Student: The target is a short chain dehydrogenase-like proteobacteria domain-containing protein from Erythrobacter, possibly just one domain of it: MTLAQYHVSDLPEGPLQASAVFFAGHLDAVREAMGKGDLVIVLPPAGPDHTDWRQSLARDLARDAAPTRVNVIGAGDETQCRALIGYLAGAKGVTGHYAQTHD

The starting design is an 84-residue minibinder: MDLFKGVKFSEEELFIIFGFYSAFTDVLMDKFEKAVNEGNEEEMEKLHEIHNFMHKAFSEIADENLTEEEKLYYQKKFHINLEN

Here is the predicted structure of the unmutated complex.
Amino acid sequence: MTLAQYHVSDLPEGPLQASAVFFAGHLDAVREAMGKGDLVIVLPPAGPDHTDWRQSLARDLARDAAPTRVNVIGAGDETQCRALIGYLAGAKGVTGHYAQTHD
Amino acid sequence: MDLFKGVKFSEEELFIIFGFYSAFTDVLMDKFEKAVNEGNEEEMEKLHEIHNFMHKAFSEIADENLTEEEKLYYQKKFHINLEN
Repeated sequence: MTLAQYHVSDLPEGPLQASAVFFAGHLDAVREAMGKGDLVIVLPPAGPDHTDWRQSLARDLARDAAPTRVNVIGAGDETQCRALIGYLAGAKGVTGHYAQTHD
Repeated sequence: MDLFKGVKFSEEELFIIFGFYSAFTDVLMDKFEKAVNEGNEEEMEKLHEIHNFMHKAFSEIADENLTEEEKLYYQKKFHINLEN
């Protein structure tokens, strides 16, 4: 089964603003996608000040969707992002995780 | 895999076991992220094999010891997947 992807192309630079925009603008669509199967959410690259809200997002969505898997990645490099997505697709035990590629 | 077929654990032991699985999964994902960022394909492949072995083992423990409702409870509580 191919892993579905939900891409977010743009978010504000600050972590509080970025999380607010995500919940206001994307949460409903993400929840609909989770209803269709395992999902990876692909977010723009971000600094370490975004880690807490992105990890919490992954954990909360995975808990809500279980046994459907939901994971979150911060997409830096395209090749590395594809490797992370490939891993998430093949590693059936992985849910509720946030990982980020570097540029 | 039949390593845990017929093997029963107490409720307290299961709580500890699945908590350890969750912590191991966190560590494996951290290591996988680092391996990807370093371009270390050998490590990526090794970690994938380890992760899948662990998933099979802990899913077997869950199947031998838990009802479907209890499985869902642990999956939600520890952010793990126990489905084969």

What does the site look like?

Tutor: Binder helix 1 covers target L84, Y87, H97 and A99 and reaches H102. Helix 2 meets target Y87 and the loop from A91 to V94. Helix 3 and the loop after it face target R59, R63 and A66 to R69. All structures and binding outcomes here are computed predictions, not experimental measurements.

Student: Our first baseline is the starting binder. What happens with E to K at position 33 and Q to N at position 75?

Tutor: The score is about level, so the baseline stays. In helix 1, K33 keeps contact with target A99 but loses the hydrogen bond to the Q100 backbone. Binder position 75, in helix 3, only grazes target P67 either way.

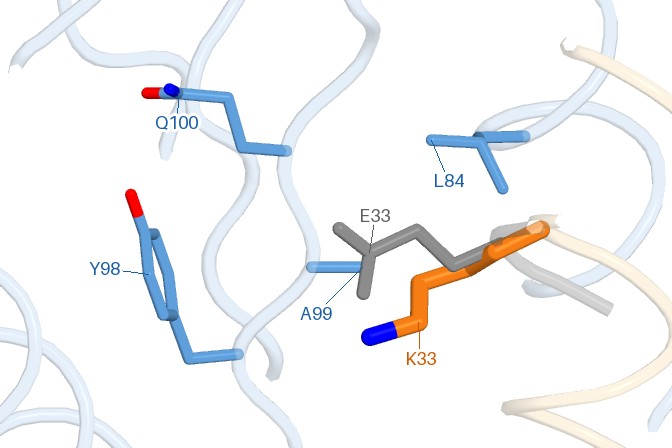
E to K at position 33 near target A99 and Q100, with the old side chain gray, the new orange and target residues blue. Each close-up shows one of several predicted models, with close polar atoms joined by dashes; the text counts only contacts that most of the models share.

Student: Round 2 brings D to E at position 30 and K to V at position 76.

Tutor: This pair is superior by the score and enters the baseline. Position 30, in helix 1, has no stable contact before or after. In helix 3, V76 still rests against target R63 but loses lysine's hydrogen bond to its backbone. Elsewhere, binder F32 gains target A83 and binder H51 bonds to the target G93 backbone, but the gain has no clear explanation.

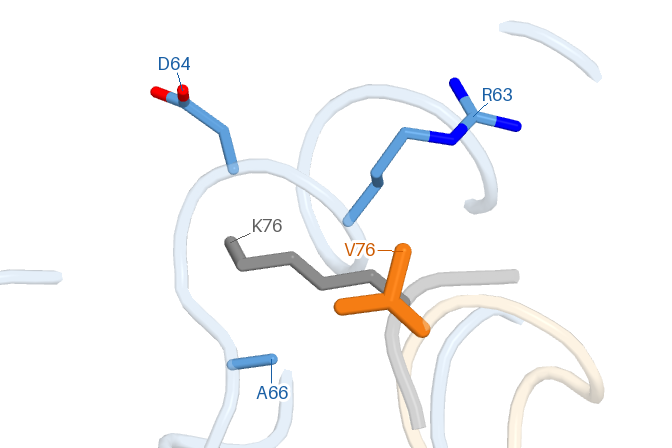
K to V at position 76, with target R63, D64 and A66.

Student: What about N to D at position 37 and Q to R at position 75?

Tutor: The score hardly moves, and neither is kept. In helix 1, D37 hydrogen-bonds to target H102 as asparagine does, now through that residue's backbone. The long R75 adds bonds to target A62, T68 and T95, but binder N81 loses its bond to target P67, perhaps offsetting them.

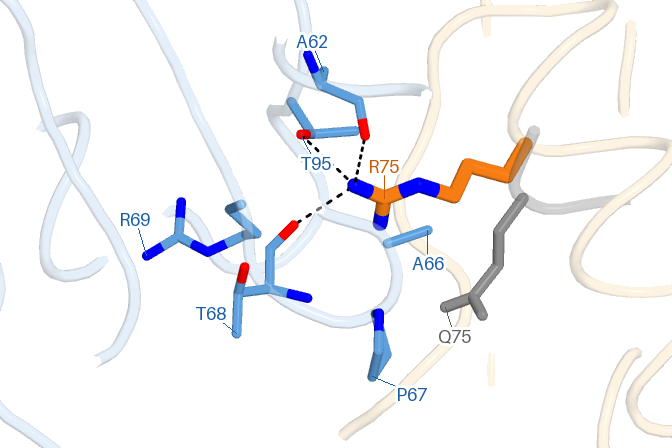
Q to R at position 75, with target A62, T68 and T95.

Student: And H to T at position 51 with I to S at position 80?

Tutor: That design is far inferior by the score. In helix 2, H51 touches target A91 and bonds to the G93 backbone, whereas the shorter threonine bonds to target Y87. Binder loop position 80 only brushes target G93 and T95 in both forms. Either mutation could be responsible.

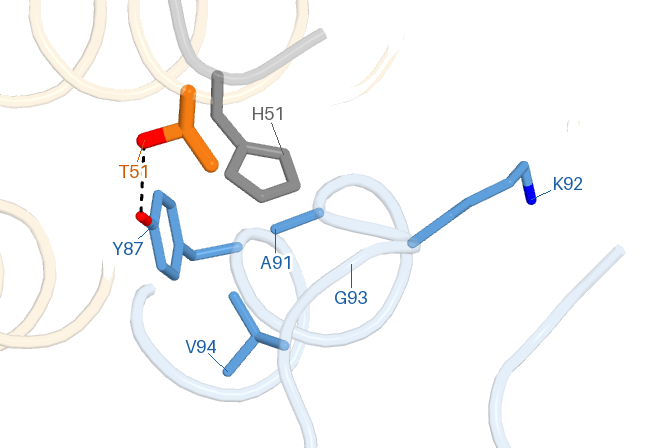
H to T at position 51, with target Y87, A91 and G93.

Student: Round 5 has H to G at position 79 and E to D at position 83.

Tutor: By the score, it is far inferior. Both loop residues shrink: position 79 loses its contact with target R59, and position 83 nearly loses target P67. Glycine may also make the loop too flexible.

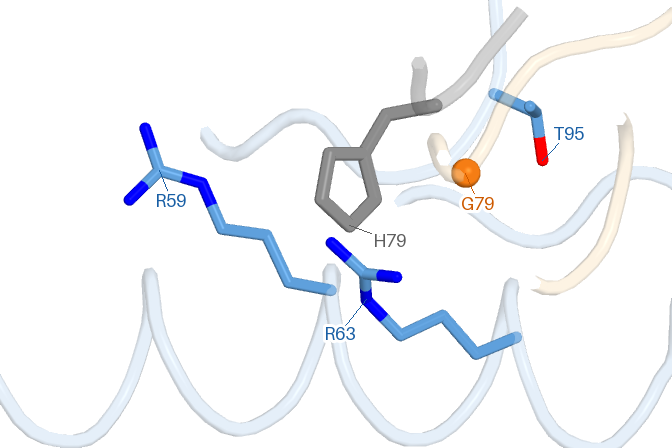
H to G at position 79, with target R59, R63 and T95.

Student: How do F to L at position 32 and H to F at position 48 fare?

Tutor: They roughly tie with the baseline, which stands. In helix 1, the smaller L32 retains target L84 and Y87 but loses A83. In helix 2, F48 keeps target Y87 and G90, adding A91 and a backbone hydrogen bond with Y87. A loss and a gain may cancel.

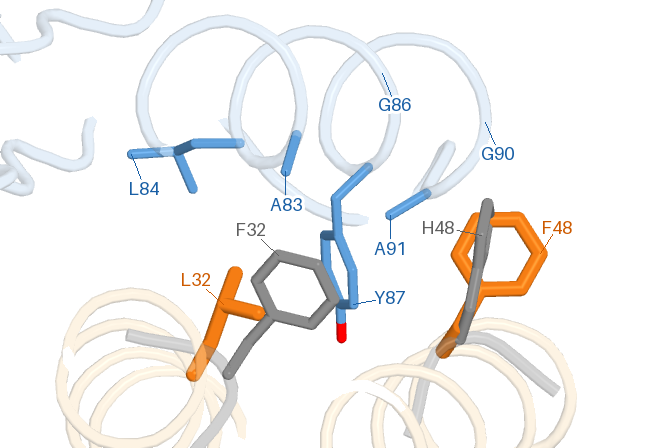
F to L at position 32 and H to F at position 48, around target Y87.

Student: Next is D to N at position 26 with E to R at position 33.

Tutor: The result is far inferior by the score. In helix 1, N26 touches target H97 without aspartate's hydrogen bond, while R33 trades target A99 for a salt bridge with D103. The new charge pair apparently cannot make up for what is lost.

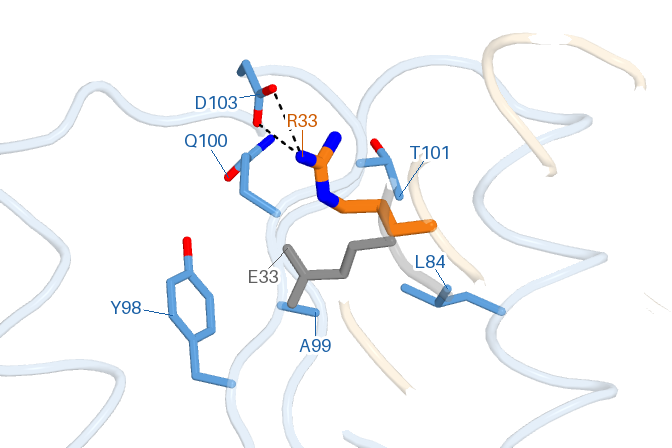
E to R at position 33, with target A99 and D103.

Student: What of F to W at position 32 and H to R at position 79?

Tutor: They are inferior by the score. The bulkier W32 keeps target Y87 but loses A83 and L84. R79 gains a hydrogen bond to target H97, yet brings its positive charge close to target R59, where repulsion is plausible.

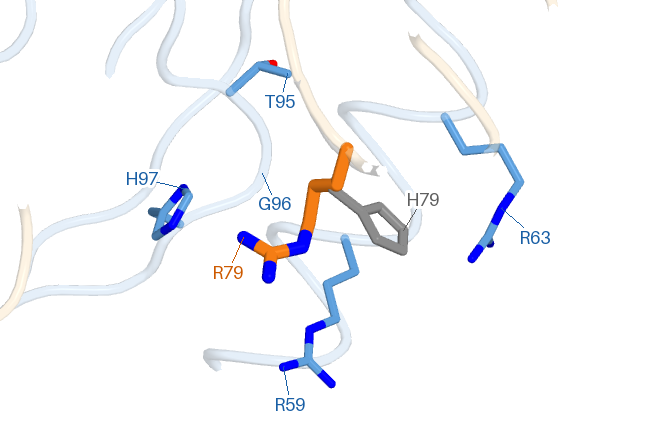
H to R at position 79, with target R59 and H97.

Student: Round 9 pairs L to I at position 47 with H to F at position 48.

Tutor: It is superior by the score, and both carry forward. In helix 2, I47 settles against target Y87, which leucine only skims. F48 touches target Y87 and G90 as histidine does, and binder E33 regains its bond to target Q100. More hydrophobic cover for the tyrosine ring may help, though neither mutation is tested alone.

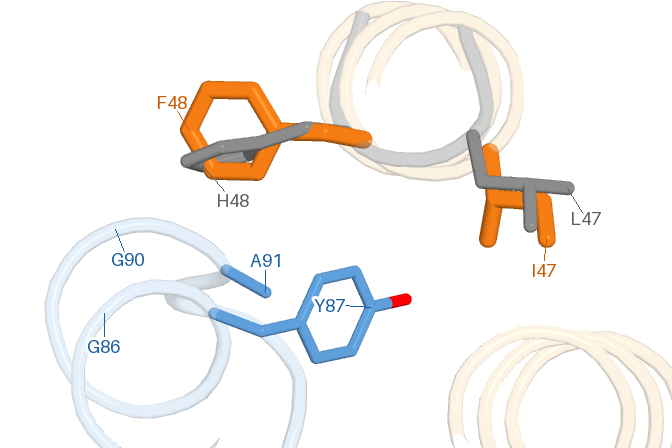
L to I at position 47 and H to F at position 48, with target Y87 and G90.

Student: Then E to W at position 33 and I to Q at position 80?

Tutor: Far inferior, by the score. W33 keeps the bond to target Q100 but shifts from A99 toward H102. Binder Q80 makes only glancing contacts, as isoleucine does. Binder I47 also loses target Y87, so the disturbance may spread beyond the mutated positions.

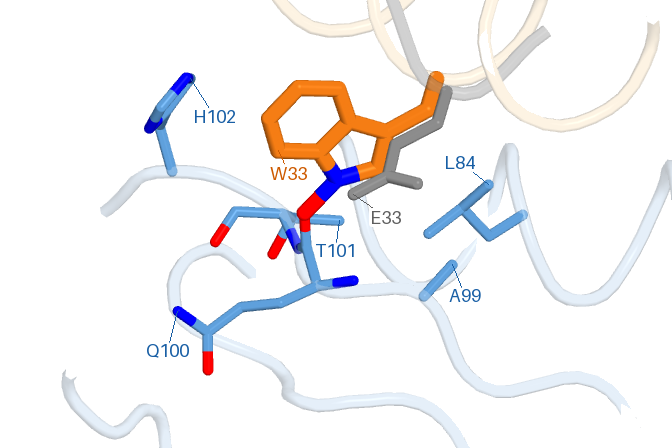
E to W at position 33, with target A99, Q100 and H102.

Student: What comes of F to M at position 32 and I to T at position 47?

Tutor: The score is essentially unchanged, and so neither is adopted. M32 loses target A83 and L84, and T47 scarcely reaches target Y87. The contacts do not explain why this thinner packing is tolerated.

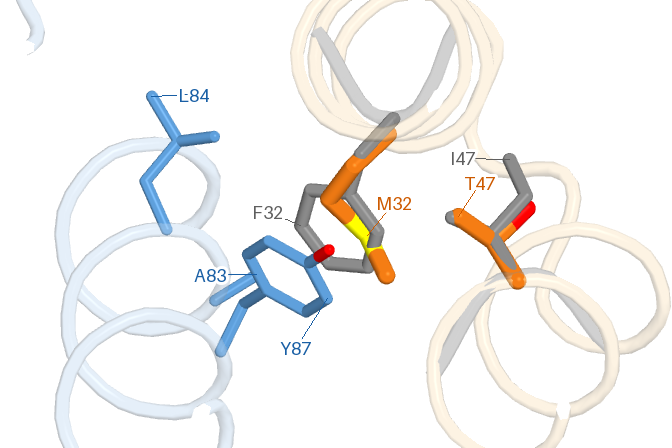
F to M at position 32 and I to T at position 47, with target A83, L84 and Y87.

Student: Round 12 has M to H at position 29 and H to L at position 51.

Tutor: It scores about even, leaving the baseline in place. In helix 1, H29 keeps methionine's contacts with target Y87 and H97 and adds hydrogen bonds to Y87 and the Y98 backbone. L51 gives up the bond to target G93 for nonpolar contact with Y87 and V94, possibly a fair exchange.

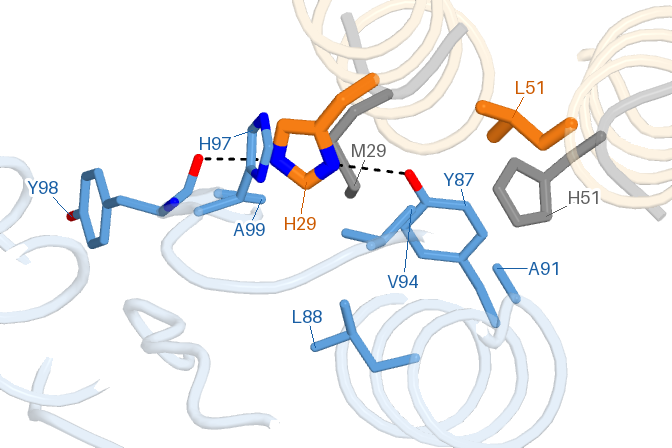
M to H at position 29 and H to L at position 51, with target Y87, V94 and H97.

Student: And M to Y at position 29 with I to R at position 80?

Tutor: By the score, that is far inferior. The larger Y29 adds target L88 and A99, while binder E33 loses A99. R80 still hardly meets the target. Every replacement of binder I80 so far accompanies a large drop, so isoleucine may support the binder's own loop.

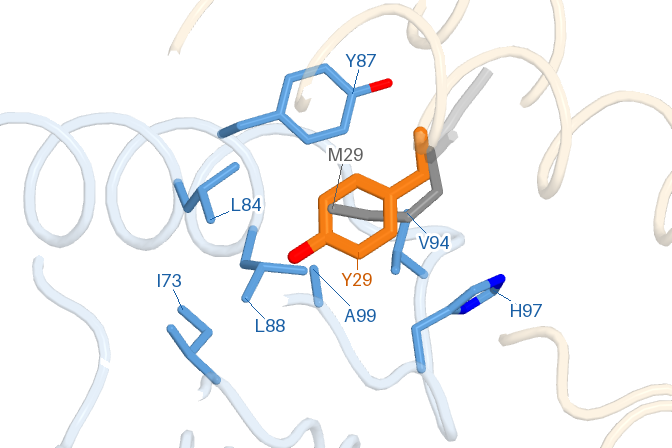
M to Y at position 29, with target Y87, L88, H97 and A99.

Student: How about E to A at position 33 and N to L at position 81?

Tutor: This too is far inferior by the score. A33 is left with only faint contact to target A99 and Q100. In the binder loop, L81 keeps a backbone bond with target G93, but its nonpolar side chain cannot replace asparagine's hydrogen bond to target P67.

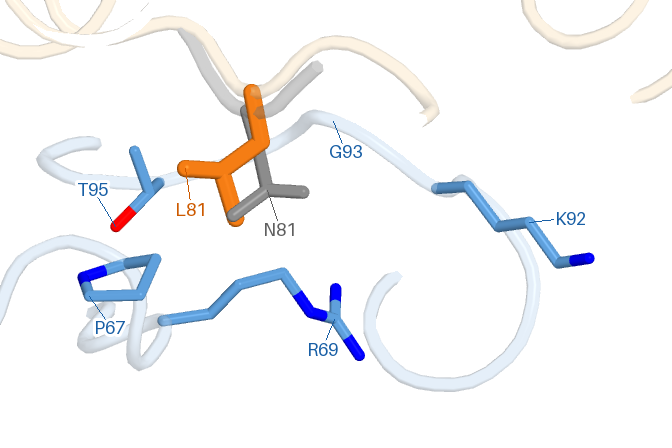
N to L at position 81, with target P67, R69 and G93.

Student: Round 15 combines H to V at position 51 and N to L at position 84.

Tutor: The combination is inferior by the score. V51 touches target Y87 in place of A91 and G93; like threonine, it may be too short to engage that loop. At the binder's tip, position 84 loses a marginal contact with target K92.

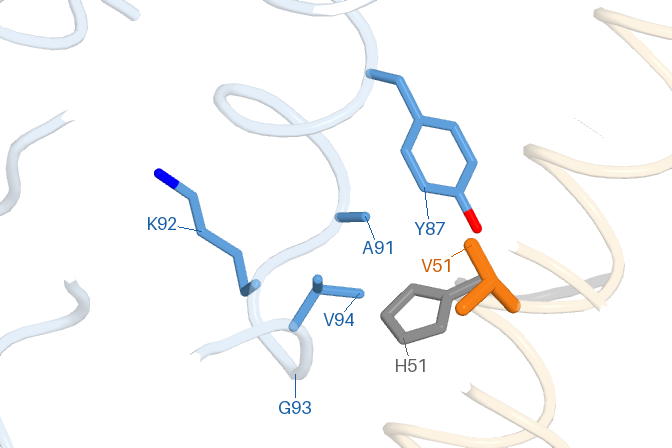
H to V at position 51, with target Y87, A91 and G93.

Student: What about H to K at position 51 and V to K at position 76?

Tutor: They are superior by the score and join the baseline. K51 lies along target Y87 and V94 and bonds to the K92 backbone in place of G93. The restored K76 adds bonds to the target R63 and D64 backbones. Lysine's long carbon chain and amino tip plausibly suit both sites, but the credit cannot be divided, especially as round 2 improves while removing K76.

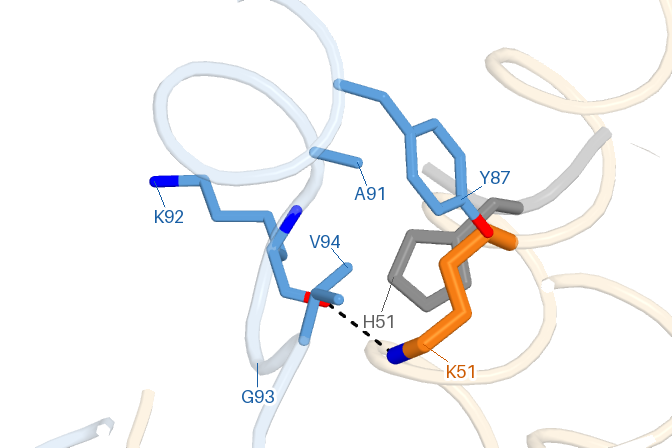
H to K at position 51, with target Y87, K92 and V94.

Student: Next come T to S at position 25 and F to L at position 32.

Tutor: The score rates them inferior. Position 25, in helix 1, only grazes target H97 either way. L32 loses target L84, and binder V36 loses target A83 and L84, suggesting a looser hydrophobic patch.

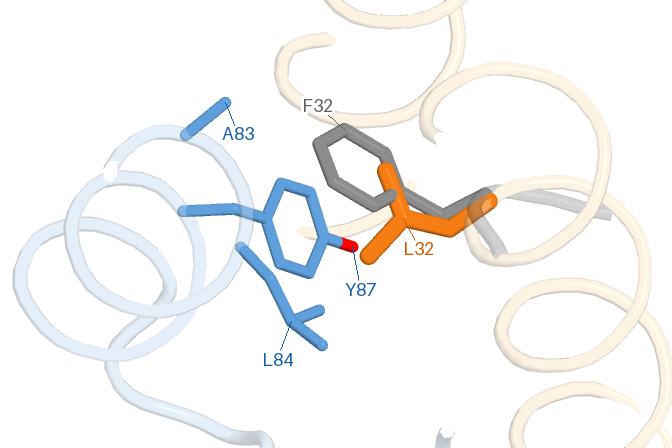
F to L at position 32, with target A83, L84 and Y87.

Student: And L to V at position 28 with N to V at position 81?

Tutor: That pair is far inferior by the score. Position 28, in helix 1, stays at the fringe of target Y87. V81 touches target P67, R69, G93 and T95 but lacks the bond to the P67 backbone. Leucine loses it too, suggesting that this bond matters.

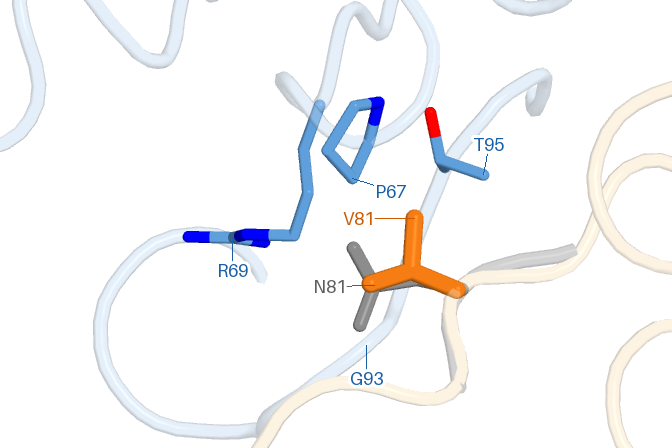
N to V at position 81, with target P67, R69, G93 and T95.

Student: Which design is best overall?

Tutor: The round 16 design, far superior to the start by the score, with a confidently predicted interface. It carries D to E at position 30, L to I at position 47, H to F at position 48 and H to K at position 51, while position 76 is lysine again.

Its sequence is: MDLFKGVKFSEEELFIIFGFYSAFTDVLMEKFEKAVNEGNEEEMEKIFEIKNFMHKAFSEIADENLTEEEKLYYQKKFHINLEN

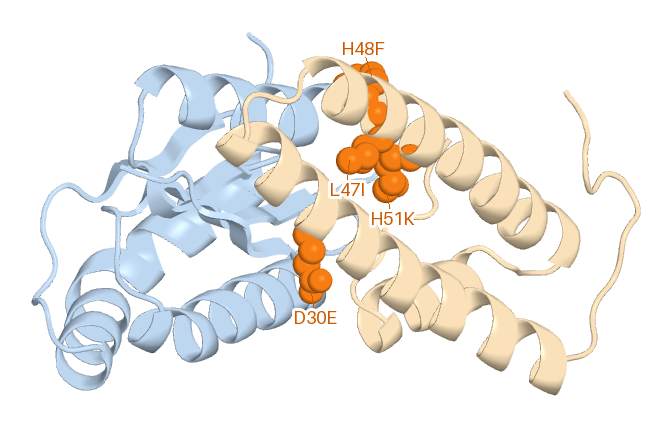
The final complex, with the target pale blue, the binder pale orange and side chains that differ from the start as orange spheres.

Student: So what does this target want from a binder?

Tutor: The predictions favor hydrophobic cover over target L84 and Y87, supplied by binder M29, F32, V36, I47 and F48. Around that patch, they favor polar residues that bond to the target backbone: binder E33 and N37 at target Q100 to H102, binder K51 at target K92, and binder N81 at target P67. Binder D26 and H79 meet target R59, and binder K76 holds target R63, though valine also serves there.

Because mutations come in pairs, the cautions are inferences. In the binder, the predictions disfavor short branched residues at 51, nonpolar ones at 81, glycine or arginine at 79, and replacing I80. Positions 32 and 33 tolerate some changes, but none comes with an improvement, and extra contacts alone are a poor reason to give up an existing hydrogen bond.